Researcher: The target is olivetolic acid cyclase from Cannabis sativa: MAVKHLIVLKFKDEITEAQKEEFFKTYVNLVNIIPAMKDVYWGKDVTQKNKEEGYTHIVEVTFESVETIQDYIIHPAHVGFGDVYRSFWEKLLIFDYTPRK

The starting antibody Fv is: VH: DVQLQESGPSLVKPSQTLSLTCSVTGDSIRSFLWSWIRKFPGNRLEYMGYVLNPTYAIYNPSLKSRISITRDTSKNQYYLDLNSVTTEDTATYYCANDGEGYWGQGTLVTVSA VL: DIVLTQSPATLSVTPGNSVSLSCRASQSIRDGLHWYQQKSHESPRLLIKFASESLSGIPSRFSGSGSGTDFTLSINSVETEDFGMYFCQQPFSWPFTFGGGTKLEIK

A model of the two together, with the target as the first chain:
Amino acid sequence: MAVKHLIVLKFKDEITEAQKEEFFKTYVNLVNIIPAMKDVYWGKDVTQKNKEEGYTHIVEVTFESVETIQDYIIHPAHVGFGDVYRSFWEKLLIFDYTPRK
Amino acid sequence: DVQLQESGPSLVKPSQTLSLTCSVTGDSIRSFLWSWIRKFPGNRLEYMGYVLNPTYAIYNPSLKSRISITRDTSKNQYYLDLNSVTTEDTATYYCANDGEGYWGQGTLVTVSA
Amino acid sequence: DIVLTQSPATLSVTPGNSVSLSCRASQSIRDGLHWYQQKSHESPRLLIKFASESLSGIPSRFSGSGSGTDFTLSINSVETEDFGMYFCQQPFSWPFTFGGGTKLEIK
């Protein structure tokens, strides 16, 4: 069962637009490195209906199963990404779900 | 188009440090995984390590105490230092962005007295 | 470390015939396997990533299959330009490792 891994995030105030672009370019490239990651999309909140919560960006990753998410979590490129970039975000919300119609 | 080019000495004496440079054109090393891979005589390949932009490096445990991979983003270059070499380190050394399939042409380094 | 065992070590083939190259992993790597070609005096060229995903510009006669521990690179109707070394490589678990290679040579 395909699983969508959603990351809703707020960057710290000091993080520049150039740094955000570096963050997403680096993250998206993980799809070329980490076998478990099947697809990646990201975007900025365009309607701002939850502006007071402070979240501004979303990432969506596709996995083939919940089990393969663990392969991604422990992968050295993902661990390294976290080591470098966890200082960029103030907070995250993470959902993992199986799409239904 | 991404291009990678290895440069450095072709002959190194035992116990010295092997130092190589990878020059990258057509893309910035800030955003991608950049690695060093070597091919021994007899066609055995070894993944030595990589640097993940901006400053994360990871090394093969077989080389951990001897290897350093660093970068200079202003020059768009990354580097391999392999300390205390022996004749067993004789190999063709490649720099690569192997996830994207870009490899340098390779440089043969011979370790010999 | 995950050991990748390639077989056969050498494969002799007449151009026009089809072949299969084998790579076996010492433990499951799911679909985390790449196939490289290296011709004499050239750098390795990535043909297939993640077991079956062909790169742009790779001839359609190359295809990959398998998952878990057993993987196959298939070459339909081998051409003279295909002779050389073929390596499998796993990007699944650190340290990343390569197979010992299969030499594809003219019969």

How does it sit?

Modeller: Structures and binding outcomes here are all predictions from a modelled interface, not measurements. Numbering is sequential along each chain, and numbered residues without a chain label are the target's.

Heavy-chain CDR1 lies against Lys25, Asn29 and Ile33, while heavy-chain CDR2 covers Gly80, Asp83, Val84 and Tyr85. Light-chain aromatics meet Pro35, His75 and Pro76, alongside salt bridges to Lys38, Glu67 and Asp71. This is our template, the running best on which each round builds.

Researcher: What does heavy-chain S31D do?

Modeller: This CDR1 serine grazes Lys25 and Asn29. Computed binding goes down. Aspartate only brushes Lys25, so its charge may cost desolvation without earning a salt bridge.

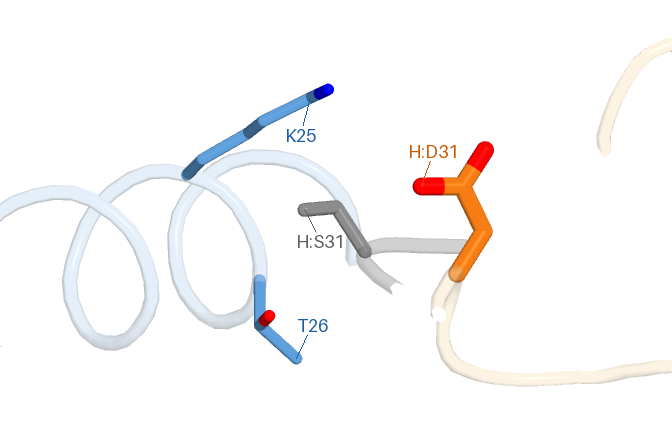
Heavy-chain S31D near Lys25 and Thr26, with the old side chain gray, the new orange and target residues blue. Here and below, any dashes link polar atoms that lie close in one sampled model; some don't hold up in repeat predictions, and the text doesn't count them.

Researcher: And heavy-chain I58L with G101R?

Modeller: The CDR2 isoleucine skims Pro76, and the CDR3 glycine has no lasting partner. The pair is predicted to stabilize the complex greatly, giving a new template. Leucine packs against Pro76, arginine grazes Asn32, and hydrogen bonds link heavy-chain Ser31's backbone to Thr26 and heavy-chain Tyr50 to Pro76's backbone. Leucine's branching may fit the proline better, though neither substitution is isolated.

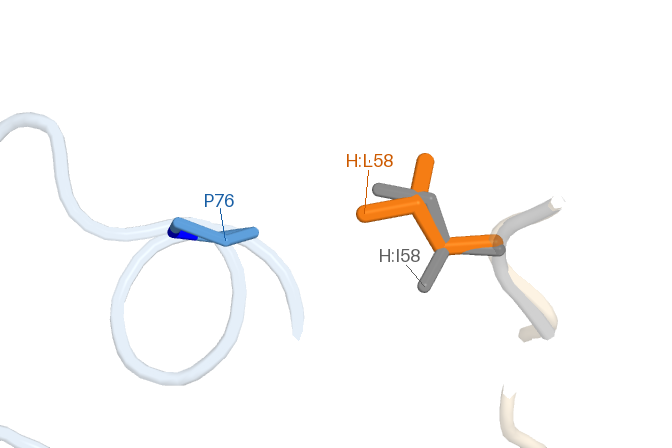
Heavy-chain I58L beside target Pro76.

Researcher: What about heavy-chain Y50V with light-chain F50Y?

Modeller: The tyrosine makes that Pro76 hydrogen bond, and the phenylalanine covers Asn32 through Pro35. Computed binding goes down sharply, and the antibody's position becomes uncertain. Valine cannot supply the bond, but the added light-chain hydroxyl could also be responsible.

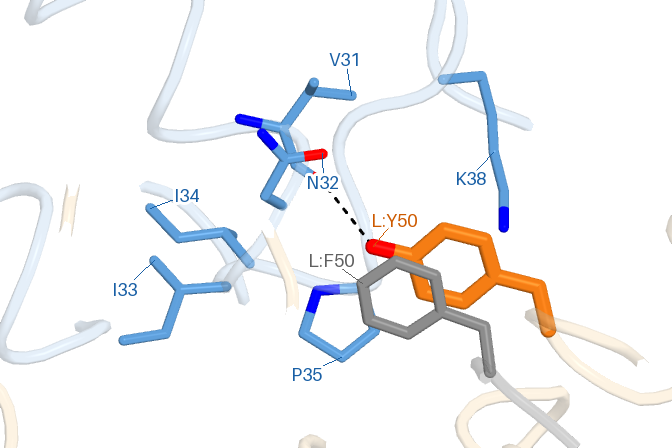
Light-chain F50Y near target Asn32, Ile33, Ile34 and Pro35.

Researcher: How does heavy-chain Y56T fare?

Modeller: This CDR2 tyrosine lies across Gly80, Asp83 and Val84 on a helix. The variant is predicted to bind more weakly. Threonine keeps Gly80 and Val84 but loses Asp83, probably because it covers less of the helix than a ring.

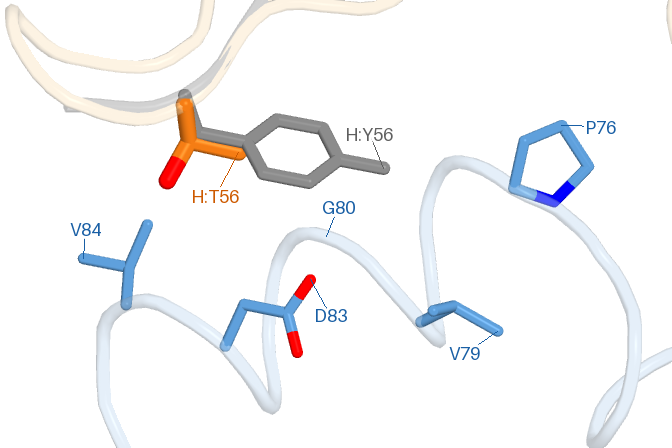
Heavy-chain Y56T near target Gly80, Asp83 and Val84.

Researcher: Heavy-chain N53Y with light-chain R30Q, P91N and F92R?

Modeller: In order, the originals touch Val84, form a salt bridge with Asp71, make a backbone hydrogen bond to His75, and rest against Pro35 and Asp71. The set is predicted to be strongly deleterious. Its placement is uncertain, though losing both a charge pair and aromatic packing plausibly contributes.

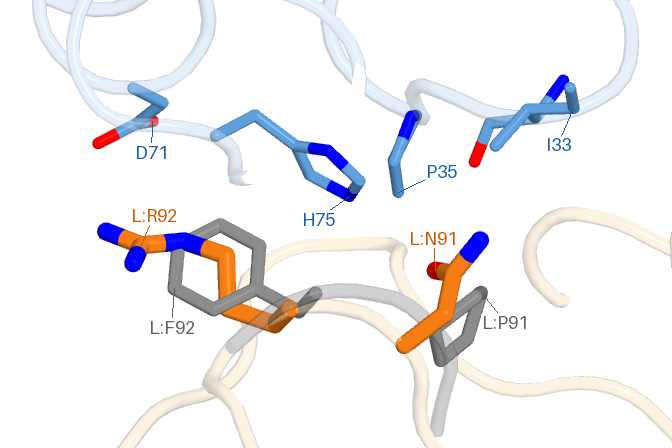
Light-chain F92R and P91N, overlaid on the template's pose near target Pro35, Asp71 and His75.

Researcher: What happens with heavy-chain L33V and light-chain K49E?

Modeller: The CDR1 leucine rests on Ile33, and the framework lysine just reaches Asn32. Together the substitutions are predicted to destabilize the complex severely. The new contacts cannot be trusted; shorter hydrophobic reach, the reversed charge or both could be responsible.

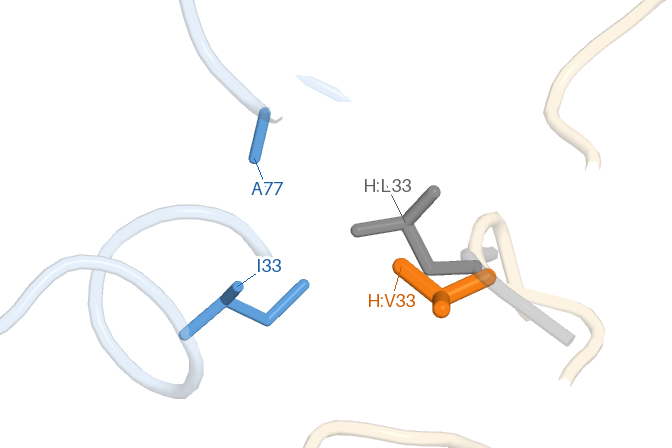
Heavy-chain L33V, overlaid on the template's pose near target Ile33 and Ala77.

Researcher: And heavy-chain R30E with light-chain F96L?

Modeller: The CDR1 arginine lies against Glu22, and the CDR3 phenylalanine against His75 and Pro76. Computed binding goes down steeply, leaving no dependable arrangement. Glutamate might repel Glu22, while leucine gives up a flat packing face.

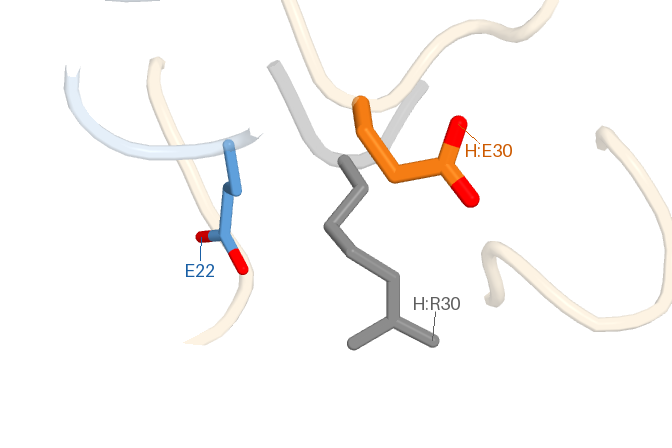
Heavy-chain R30E beside target Glu22.

Researcher: What about light-chain W94L?

Modeller: This CDR3 tryptophan leans on Pro76. The variant is predicted to bind far more weakly. Leucine hardly reaches the proline, suggesting that the broad indole matters. Aromatic faces generally pair well with proline rings.

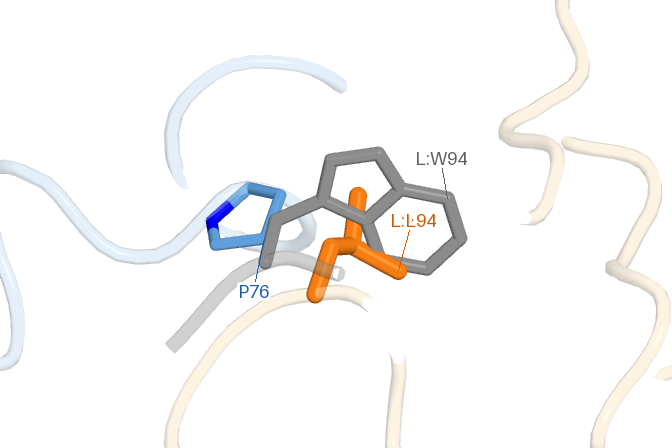
Light-chain W94L beside target Pro76.

Researcher: What does heavy-chain N53G do?

Modeller: The CDR2 asparagine sits against Val84. Computed binding goes up, and this becomes the template. Glycine only skims Val84, but heavy-chain Leu52 gains Phe81, and the backbone bond to Thr26 moves from heavy-chain Ser31 to heavy-chain Phe32. Glycine's flexibility may let the neighbouring residues settle.

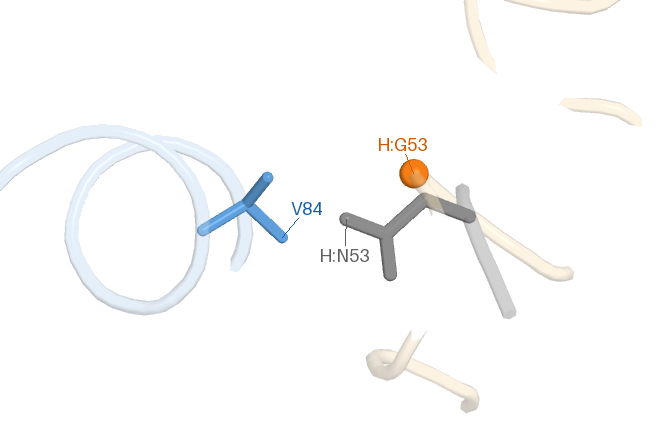
Heavy-chain N53G beside target Val84.

Researcher: Heavy-chain S31D and Y56L, with light-chain G32L and F92V?

Modeller: The serine meets Lys25, the tyrosine covers its helix patch, the glycine brushes Pro35, and the phenylalanine contacts Pro35 and Asp71. The combination is predicted to be highly deleterious. With the docking unresolved, lost aromatic surface and crowding at the former glycine are only possible explanations.

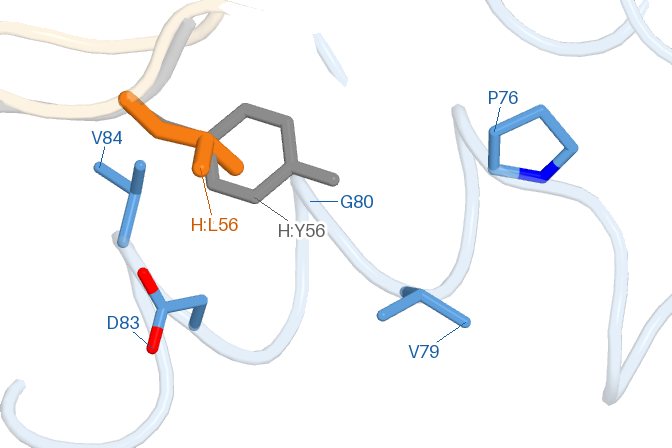
Heavy-chain Y56L, overlaid on the template's pose near target Gly80, Asp83 and Val84.

Researcher: How about heavy-chain G53Q with G99D?

Modeller: The first glycine grazes Val84, and the second, in CDR3, grazes Asn32 and Ile33. Computed binding goes down substantially. Glutamine contacts Val84 and hydrogen-bonds to Tyr85, yet aspartate only brushes Asn32, and heavy-chain CDR1 loses its Thr26 bond and an Ala77 contact. Larger side chains may displace the loops despite local gains.

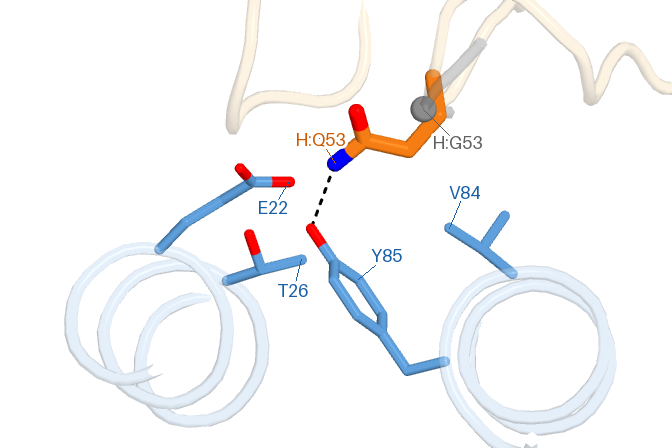
Heavy-chain G53Q near target Val84 and Tyr85.

Researcher: And heavy-chain F32G with light-chain D31N?

Modeller: The phenylalanine covers Lys25 and Asn29, with its backbone bonded to Thr26. The aspartate pairs with Lys38 but lies near the like charge of Glu64. The result is predicted to be neutral, so the template stays. Glycine keeps the backbone bond, and asparagine skims Pro35 and Lys38. The ring may be dispensable, and relief from repulsion may offset the lost salt bridge.

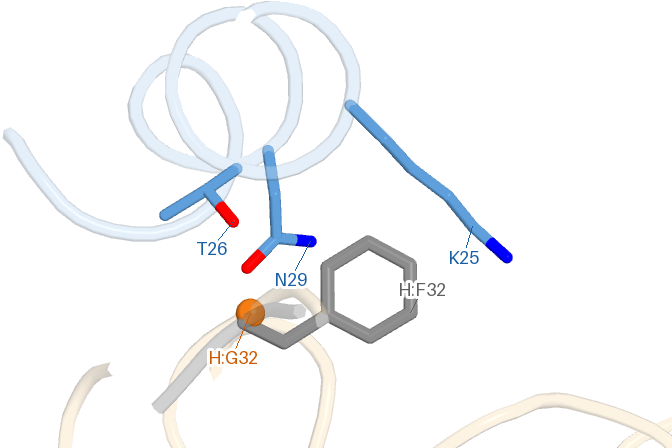
Heavy-chain F32G near target Lys25, Thr26 and Asn29.

Researcher: What about heavy-chain Y56A with light-chain D31E?

Modeller: The tyrosine spans Gly80, Asp83 and Val84, and the aspartate holds Lys38. This design is predicted to bind much more weakly. Alanine retains only Gly80, while glutamate loses the salt bridge and remains near Glu64. Both could contribute.

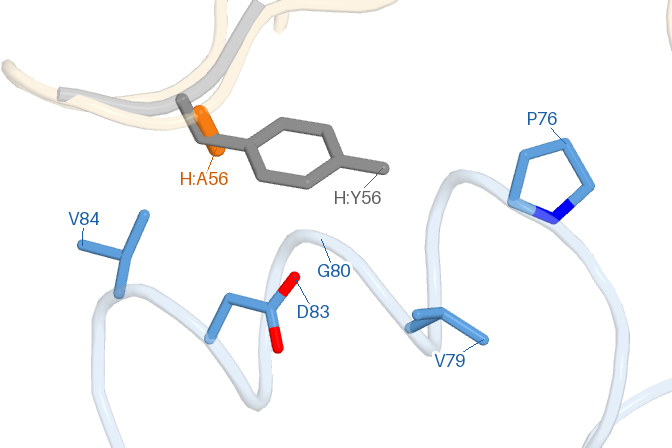
Heavy-chain Y56A near target Gly80, Asp83 and Val84.

Researcher: How does heavy-chain S31A fare?

Modeller: The serine rests against Lys25. Computed binding is essentially unchanged, and the template keeps serine. Alanine makes the same contact, so the hydroxyl seems unnecessary.

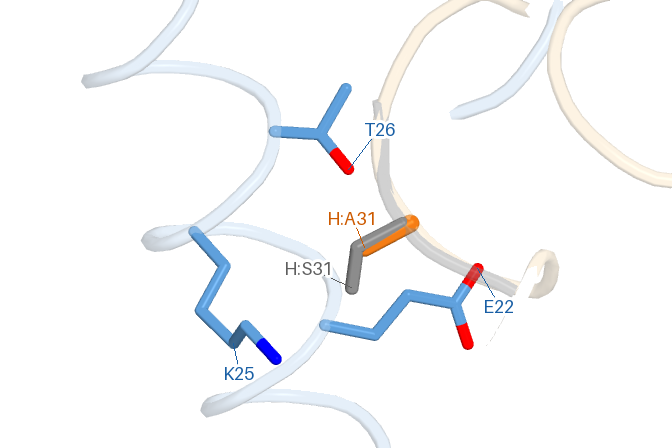
Heavy-chain S31A near target Glu22, Lys25 and Thr26.

Researcher: And heavy-chain Y56M?

Modeller: The tyrosine still covers Gly80, Asp83 and Val84. The substitution is predicted to destabilize the complex greatly. Methionine keeps Gly80 and Val84 but misses Asp83, and heavy-chain Leu33 loses Ala77. A flexible hydrophobic chain apparently cannot replace the flat ring.

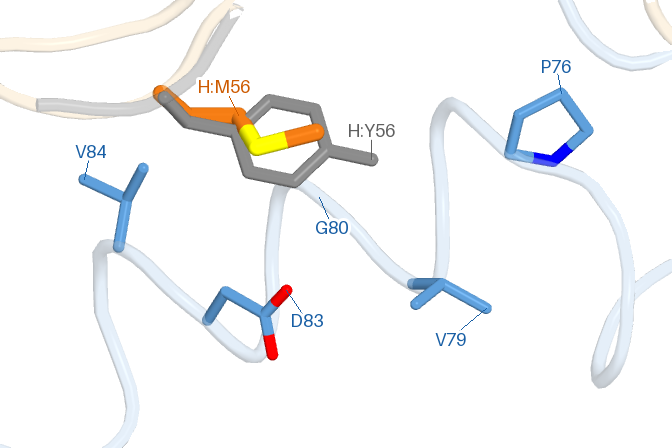
Heavy-chain Y56M near target Gly80, Asp83 and Val84.

Researcher: What happens with heavy-chain R30T, S31A, F32G and L33Y?

Modeller: In this CDR1 stretch, arginine meets Glu22, serine Lys25, phenylalanine Lys25, Thr26 and Asn29, and leucine Ile33 and Ala77. The set is predicted to be beneficial and becomes the template. Threonine keeps Glu22, alanine touches Glu22 and Lys25, and glycine preserves the Thr26 bond. Tyrosine reaches Thr26, Leu30, Ile33 and Ala77, and hydrogen-bonds to Ala77's backbone. Bridging these helices may help, perhaps with smaller neighbours making room, but the gain belongs to the whole set.

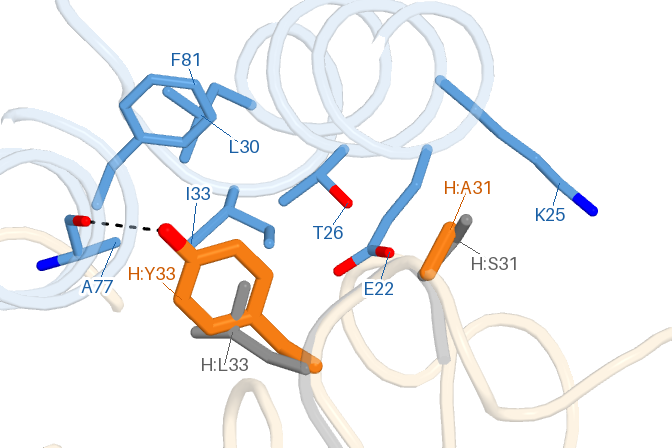
Heavy-chain L33Y and S31A near target Lys25, Thr26, Leu30, Ile33 and Ala77.

Researcher: What does heavy-chain Y56D do?

Modeller: The tyrosine has the same helix partners in this template. Computed binding goes down. Aspartate touches Val84 but loses Gly80 and sits near Asp83, probably adding repulsion to the loss of the ring.

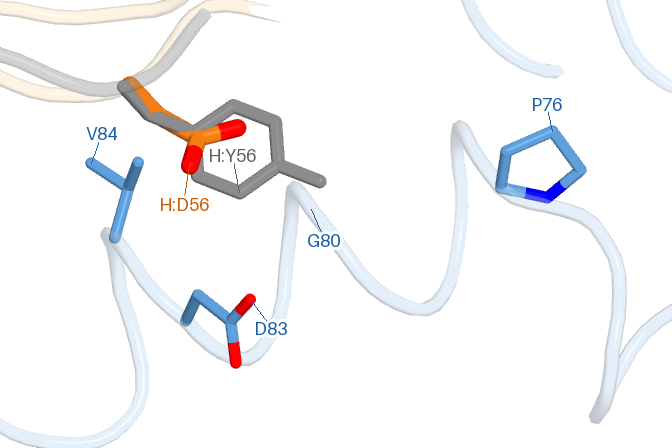
Heavy-chain Y56D near target Gly80, Asp83 and Val84.

Researcher: And heavy-chain Y33V with light-chain F96Y?

Modeller: The tyrosine links Thr26, Leu30 and Ile33 to Ala77, and the phenylalanine covers His75 and Pro76. The variant is predicted to bind more weakly. Valine keeps only Ile33, whereas the new light-chain tyrosine retains both partners. The lost bridge is the likelier cause, though neither substitution is tested alone.

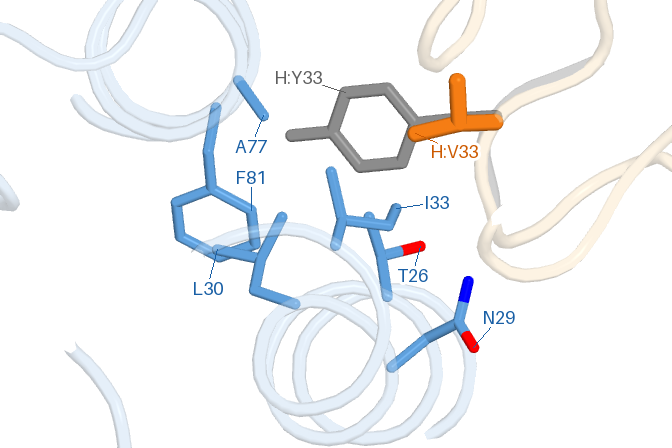
Heavy-chain Y33V near target Thr26, Leu30, Ile33 and Ala77.

Researcher: Which design is best overall?

Modeller: The template carrying heavy-chain R30T, S31A, F32G, L33Y, N53G, I58L and G101R, with the original light chain, is predicted to bind far more tightly than the start. Its sequence is: VH: DVQLQESGPSLVKPSQTLSLTCSVTGDSITAGYWSWIRKFPGNRLEYMGYVLGPTYALYNPSLKSRISITRDTSKNQYYLDLNSVTTEDTATYYCANDGERYWGQGTLVTVSA VL: DIVLTQSPATLSVTPGNSVSLSCRASQSIRDGLHWYQQKSHESPRLLIKFASESLSGIPSRFSGSGSGTDFTLSINSVETEDFGMYFCQQPFSWPFTFGGGTKLEIK

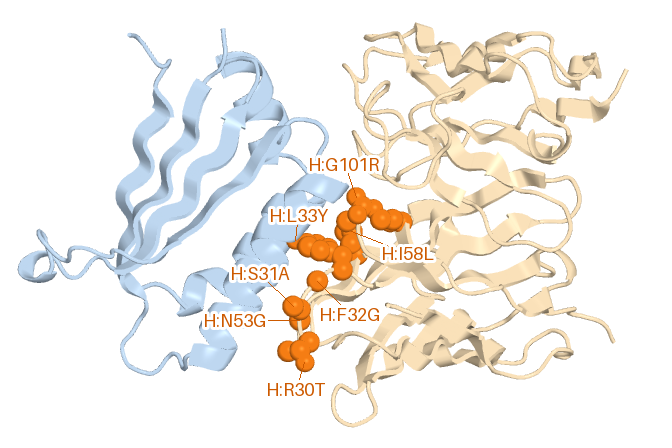
The whole final complex, with the target pale blue, the binder pale orange and side chains that differ from the start as orange spheres.

Researcher: What does this target want from a binder?

Modeller: The predictions favor aromatic faces against its helices: heavy-chain Tyr33 between Leu30 and Ala77, heavy-chain Tyr56 across Gly80, Asp83 and Val84, and light-chain Trp94 on Pro76. Single substitutions support the latter two. Grouped changes also favor heavy-chain Tyr50 and Leu58 at Pro76, and light-chain Phe50, Phe92 and Phe96 around Pro35, Asp71 and His75.

Small residues suit heavy-chain positions 31, 32 and 53. The best design also keeps salt bridges from heavy-chain Asp27 to Lys25, light-chain Arg30 to Asp71, and light-chain Asp31 to Lys38, although that last one appears negotiable.

The predictions disfavor swapping the key rings for aliphatic side chains, placing aspartate at heavy-chain positions 31 or 56, and enlarging heavy-chain Gly53 and Gly99 together, even when that adds a hydrogen bond.